Mutating a nanobody against a Methylobacterium DUF3574 protein

The target is a DUF3574 domain-containing protein from Methylobacterium.

Target sequence: MLSAQLLFGLVRSDGSRVTESAWRRFLARQITPLFPDGLTVLRGEGQWRRPDGRLLREPTRIVLVIAPETPATLSALETVRTAYRDAFAQEGVGLVLTRACARFR

Starting nanobody: QVQLQESGGGLVQPGGSLRLSCAASGFTFGEYVMYWVRQAPEKGLEWVSTINWSGSFIYYKDSVKGRFTVSRDNAKNTLYLQMNSLKPEDAAQYYCARGVIFDGDTVKAKYRGQGTQVTVSS

All structures and binding outcomes here are computed predictions, not measurements.

What does F57Y/F102V do to the starting nanobody, our first parent?

Result: Predicted affinity decreases sharply. In the parent, Phe57 in CDR2 lies against target Leu2, Leu97, Thr98 and Arg99, while Phe102 in CDR3 covers target Pro71, Ala72 and Ser75. One ring gains a hydroxyl and the other is removed, but the mutant cannot be placed reliably, so the cause is unclear.

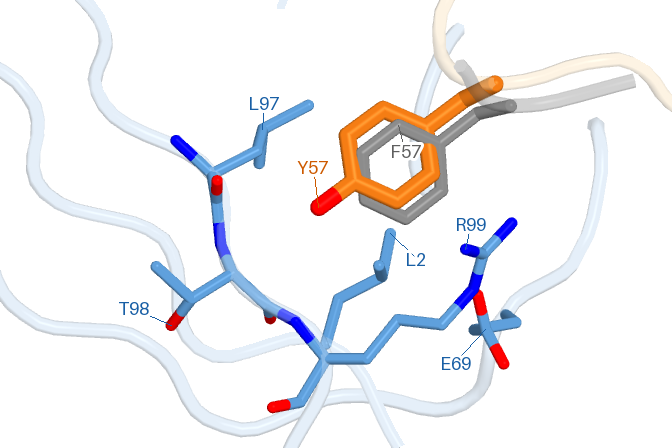
F57Y, with the old side chain in gray, the new one in orange, and target residues including Leu2, Leu97 and Arg99 in blue. Only one of the repeated predictions is pictured each time, with dashes for its possible hydrogen bonds; only those that persist from model to model count as bonds in the text.

How does F57W/Y59L, both in CDR2, fare?

Result: It scores far below the parent. Position 57 grows, and leucine cannot make the hydrogen bond that binder Tyr59 gives target Glu69. Either change could matter, and no dependable structure emerges to tell them apart.

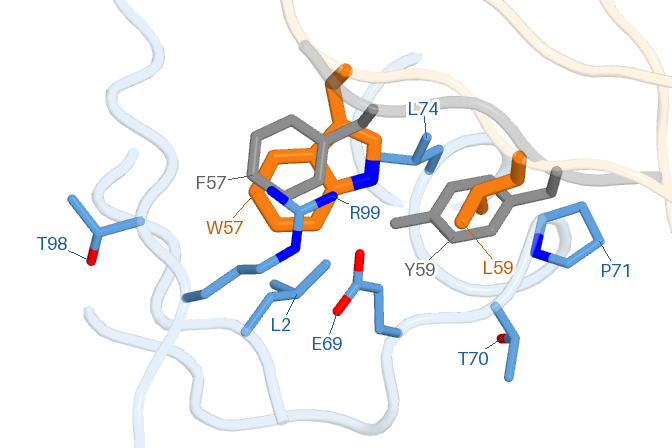
F57W/Y59L near target Leu2, Glu69, Leu74 and Arg99.

What about enlarging two CDR1 residues with V33M/Y35W?

Result: The modelled interaction gets stronger, and this becomes the parent. Binder Val33 only grazed target Glu78, whereas Met33 reaches target Leu74. Trp35 keeps the tyrosine's hydrogen bond to Glu78 and adds contact with Pro71, Leu74 and Ser75 on the target helix. Fuller coverage of that helix may outweigh two losses: binder Ser56's backbone hydrogen bond to target Arg99, and binder Tyr59's contact with Pro71.

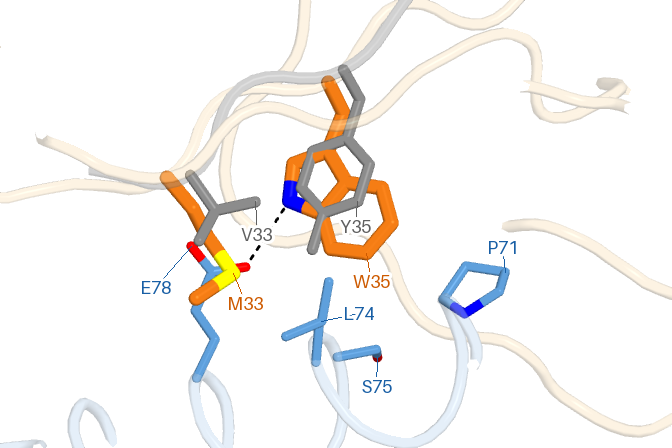
V33M/Y35W with target Pro71, Leu74, Ser75 and Glu78.

What happens with M33V/G99L, which restores the valine and adds a side chain in CDR3?

Result: Predicted affinity increases, and both mutations carry forward. Binder Leu99 trades glycine's backbone hydrogen bond to target Glu78 for packing against Glu78 and Thr79. Binder Val33 leaves target Leu74 for Glu78, which loses its hydrogen bond with Trp35. The two contacts lost in the previous step return, and binder Glu31 gains a backbone hydrogen bond to target Arg81. Leucine plausibly fills space along the helix, though its effect is not isolated.

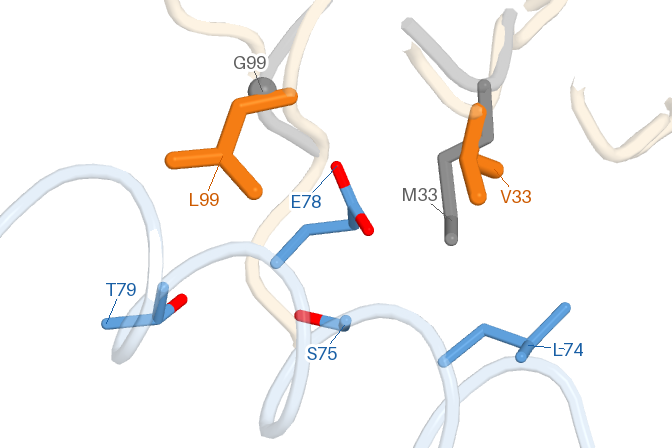
M33V/G99L with target Leu74, Ser75, Glu78 and Thr79.

What comes of G55S/V100I, in CDR2 and CDR3?

Result: Predicted affinity is essentially unchanged, and the parent stays. Binder position 55 has no lasting target contact as either residue. Position 100 hydrogen-bonds to target Ser75 through the backbone, which isoleucine can do just as valine does.

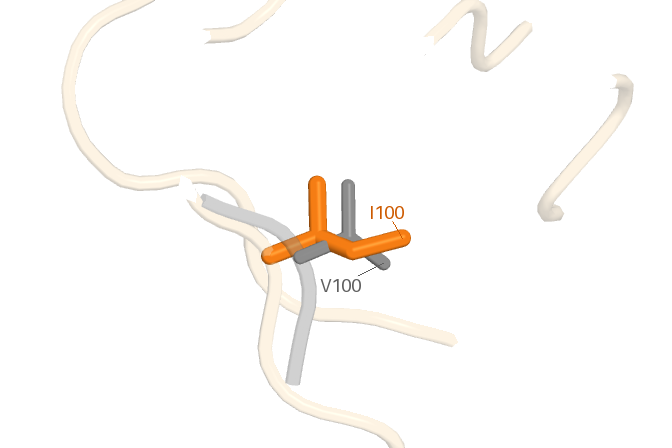
V100I, with no target residue near enough to draw.

Suppose Y32S/Y59R replaces a tyrosine in each of CDR1 and CDR2?

Result: This is expected to be a much weaker binder. Ser32 loses the tyrosine's hydrogen bond to target Arg85. Arg59 forms a salt bridge with target Glu69 but gives up Leu74, and binder Phe57 shifts from target Leu97 and Thr98 toward Leu74. The new charge pair apparently cannot cover these losses.

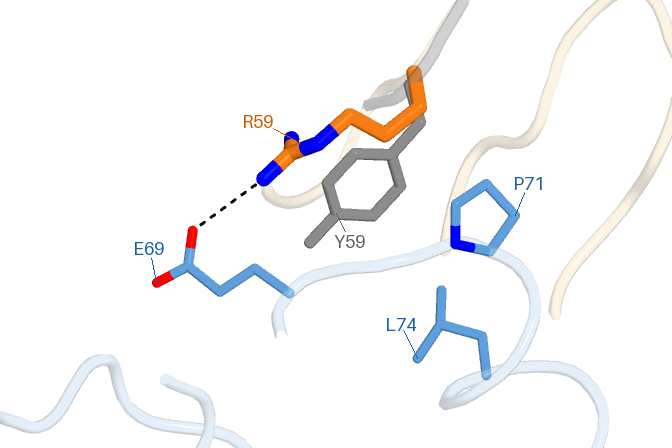
Y59R with target Glu69, Pro71 and Leu74.

Where does W35Y/F57N, shrinking two aromatic residues, lead?

Result: The modelled interaction gets far weaker. The step removes the tryptophan from the target helix and the phenyl ring from the target strands. Lost nonpolar contact is a reasonable guess, but there is no trustworthy structure to check it against.

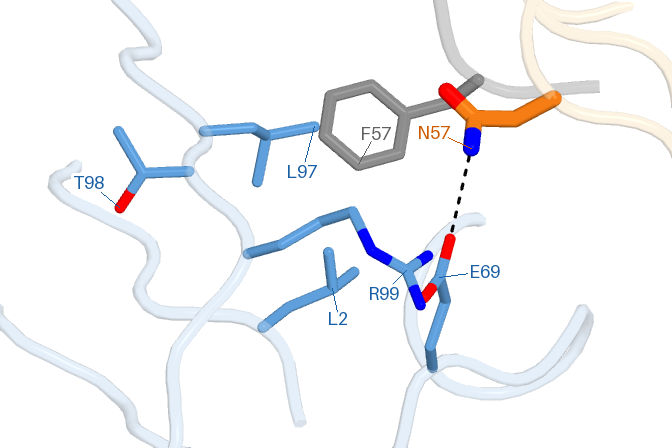
F57N near target Leu2, Leu97, Thr98 and Arg99.

How do the neighboring CDR2 mutations S56T/F57Q compare with the parent?

Result: They are predicted to diminish binding. Thr56 retains the backbone hydrogen bond to target Arg99, but Gln57 keeps only Leu2 among the phenylalanine's target partners. Binder Tyr59 also loses its hydrogen bond to target Glu69. A flexible amide seems a poor substitute for a ring on this leucine-lined surface.

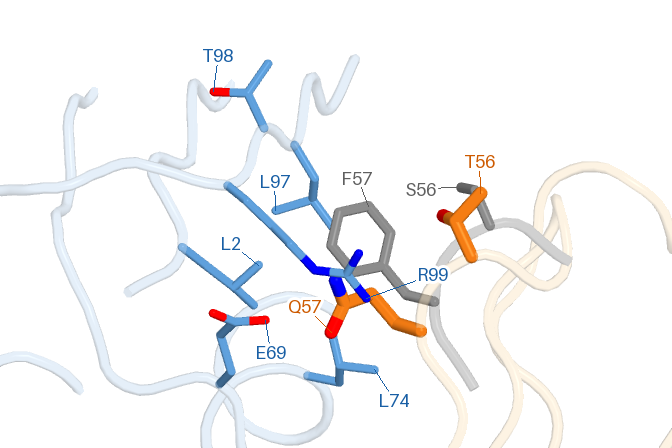
S56T/F57Q with target Leu2, Glu69, Leu97 and Arg99.

What does V33M/N52V, in CDR1 and CDR2, bring?

Result: The pair is predicted to boost binding and gives the new parent. Met33 now spans target Leu74 and Glu78, while Val52, like the asparagine, only brushes target Leu97. Binder Ser56, Tyr59 and Leu99 lose their links to target Arg99, Pro71 and Thr79, respectively. Methionine's reach or a less polar neighbor for Leu97 could explain the gain, so neither mutation takes sole credit.

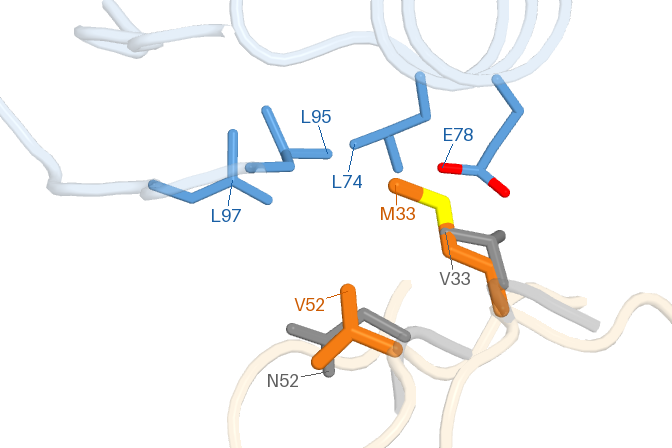
V33M/N52V with target Leu74, Glu78, Leu95 and Leu97.

And Y59V/V100Q, in CDR2 and CDR3?

Result: It scores far below the new parent. Gln100 preserves the backbone hydrogen bond to target Ser75. Val59 still meets target Glu69 and Leu74 but has no hydroxyl for the glutamate, and binder Trp53 leaves target Leu97. These losses probably outweigh a new backbone hydrogen bond from binder Ile58 to target Arg99.

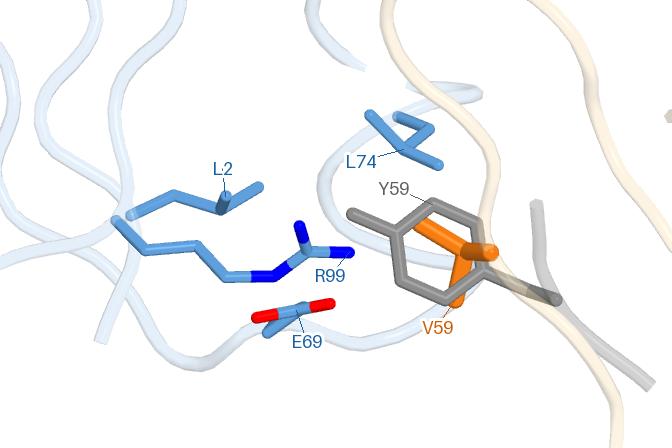
Y59V with target Leu2, Glu69, Leu74 and Arg99.

What if M33K/F102V adds a charge to CDR1 and trims CDR3?

Result: Predicted affinity decreases steeply. Lysine could in principle pair with target Glu78, but it would also bring charge beside Leu74, and valine offers the target helix less surface than Phe102. With the mutant's placement uncertain, both ideas remain conjecture.

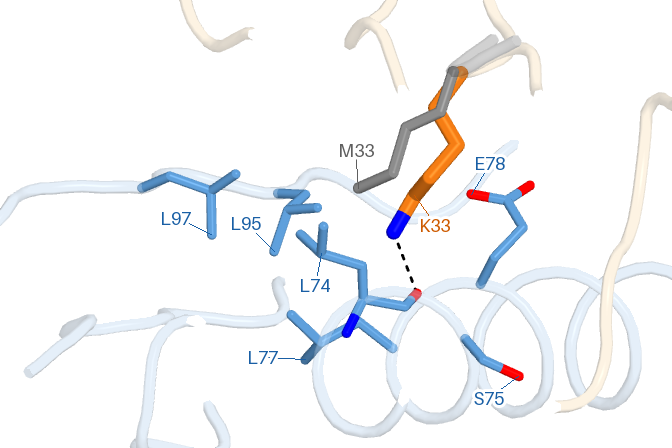
M33K near target Leu74, Glu78, Leu95 and Leu97.

How does F57H/L99Y, with new rings in CDR2 and CDR3, turn out?

Result: A much weaker binder is expected. Tyr99 keeps contact with target Glu78 and adds a hydrogen bond to Thr79. The smaller, more polar His57 holds target Leu97 and Arg99 but loses Leu2 and Thr98, making it the likelier cause.

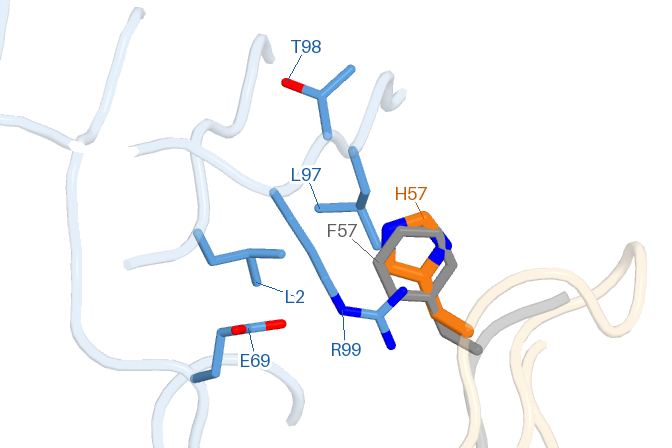
F57H with target Leu2, Leu97, Thr98 and Arg99.

What follows from M33R/V100G, in CDR1 and CDR3?

Result: The modelled interaction gets much weaker. No reliable arrangement of the complex is found. Arginine may sit poorly beside target Leu74, and glycine may loosen the loop whose backbone bonds to target Ser75.

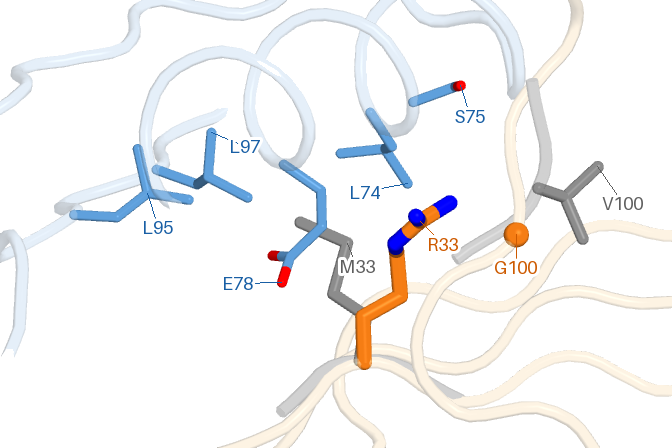
M33R/V100G near target Leu74, Ser75 and Glu78.

What about exchanging two tyrosines for small polar residues with Y32T/Y59N?

Result: The step is predicted to diminish binding greatly. Thr32 loses the hydrogen bond to target Arg85 and finds no steady partner. Asn59 only skims target Glu69 and Leu74. Both new side chains can form hydrogen bonds, but they seem to lack tyrosine's reach.

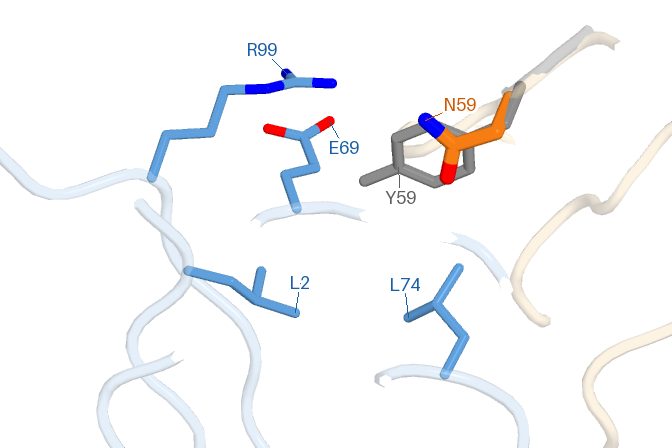
Y59N with target Leu2, Glu69, Leu74 and Arg99.

How does CDR1 respond to two more aromatics, E31F/M33W?

Result: The mutant scores far below the parent. Position 31 stays marginal to target Arg81. Trp33 adds contact with target Leu95 and Leu97 and a hydrogen bond to Glu78, but binder Trp35, Trp53 and Phe57 lose target Pro71, Leu97 and Leu2, respectively. The bulky ring may be displacing its neighbors.

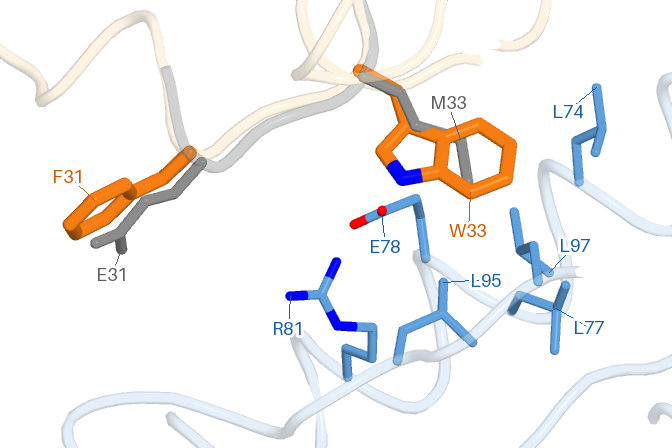
E31F/M33W with target Leu74, Glu78, Arg81, Leu95 and Leu97.

What if M33V/W35Y returns CDR1 to its starting sequence?

Result: There is a large decrease in predicted affinity. Val33 keeps target Glu78 but loses Leu74, and Tyr35 makes only glancing contact with the helix that tryptophan covered. This supports the value of Met33 and Trp35 as a pair.

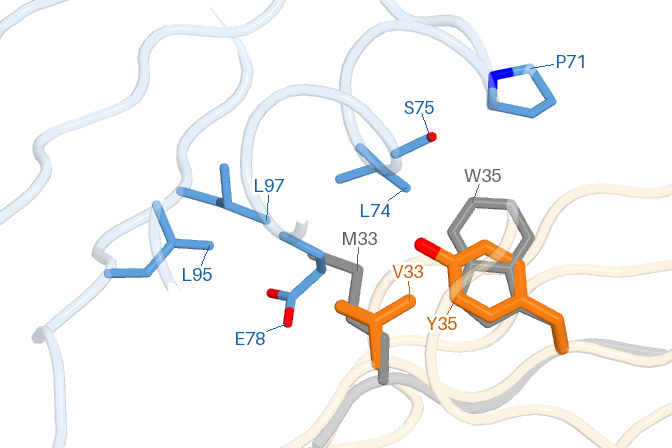
M33V/W35Y with target Pro71, Leu74, Ser75 and Glu78.

Where does M33W/Y59K, in CDR1 and CDR2, land?

Result: It is expected to be a far weaker binder. Trp33 again bonds to target Glu78 and reaches Leu97, which binder Trp53 again loses. Lys59 hydrogen-bonds to the backbone of target Glu69 but drops the tyrosine's contact with Leu74. Crowding and the missing ring could both contribute.

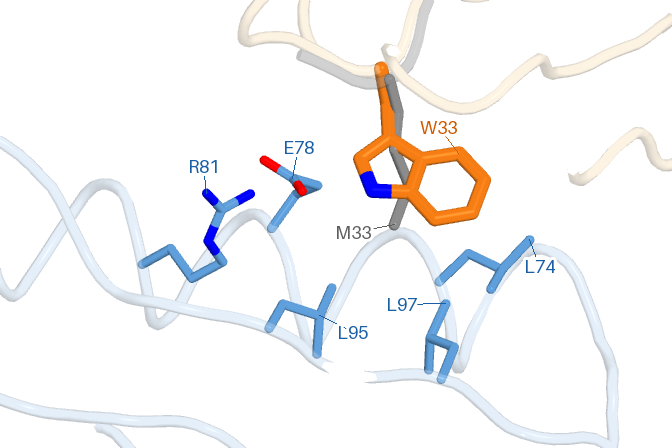
M33W with target Leu74, Glu78, Leu95 and Leu97.

What is the effect of adding bulk to CDR1 and CDR2 with M33Y/F57W?

Result: The modelled interaction gets far weaker, and the parent stands. Tyr33 keeps target Leu74 and gains Leu95 and Leu97 at the expense of Glu78. Trp57 meets the same target residues as phenylalanine. These contacts do not readily explain so large a drop.

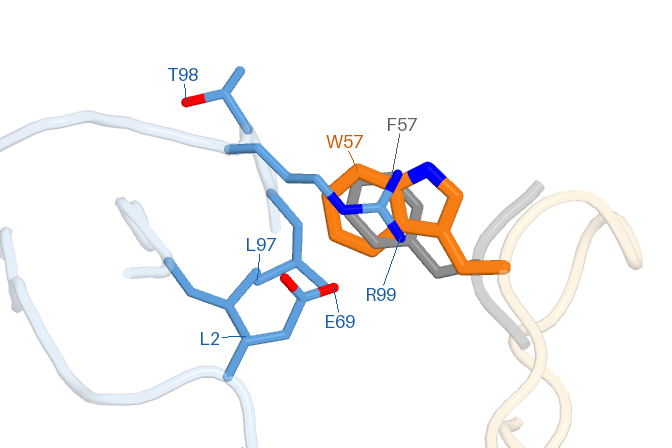
F57W with target Leu2, Leu97, Thr98 and Arg99.

The best design overall comes from the V33M/N52V step and carries V33M/Y35W/N52V/G99L. It scores far above the starting nanobody, and its interface is predicted with moderate confidence.

Final sequence: QVQLQESGGGLVQPGGSLRLSCAASGFTFGEYMMWWVRQAPEKGLEWVSTIVWSGSFIYYKDSVKGRFTVSRDNAKNTLYLQMNSLKPEDAAQYYCARLVIFDGDTVKAKYRGQGTQVTVSS

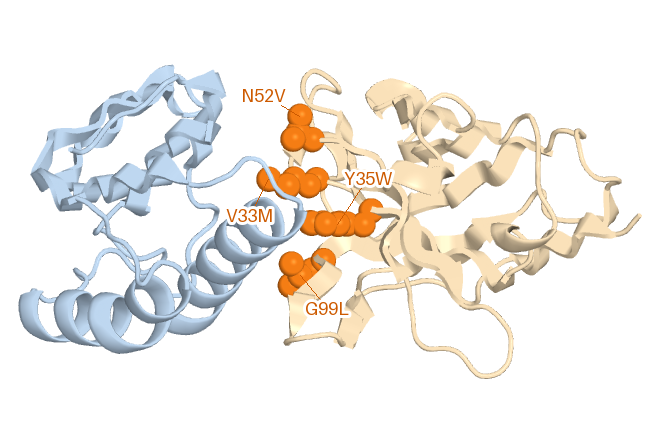
The final complex, with the target in pale blue, the binder in pale orange and the side chains that differ from the start as orange spheres.

So what does this target want? Along its helix, the predictions favor a fitted nonpolar surface: binder Met33 against target Leu74 and Glu78, Trp35 over target Pro71, Leu74 and Ser75, and Leu99 beside target Glu78. Binder Trp47, Thr50 and Phe102 complete that surface. On the target strands, they favor keeping binder Trp53 against Leu95 and Leu97, with Val52 nearby, and Phe57 across target Leu2, Leu97, Thr98 and Arg99. Binder Tyr32 and Tyr59 supply the reach for hydrogen bonds to target Arg85 and Glu69, respectively, while position 100 bonds through its backbone and accepts valine or isoleucine.

The predictions disfavor positive charge or aromatic bulk at binder position 33, and replacement of Tyr32, Trp35, Phe57, Tyr59 or Phe102. Because the mutations came in pairs, these are patterns rather than isolated effects. Above all, they favor protecting the existing packing, since designs that disturb the aromatic contacts repeatedly score lower even when they gain a hydrogen bond or salt bridge.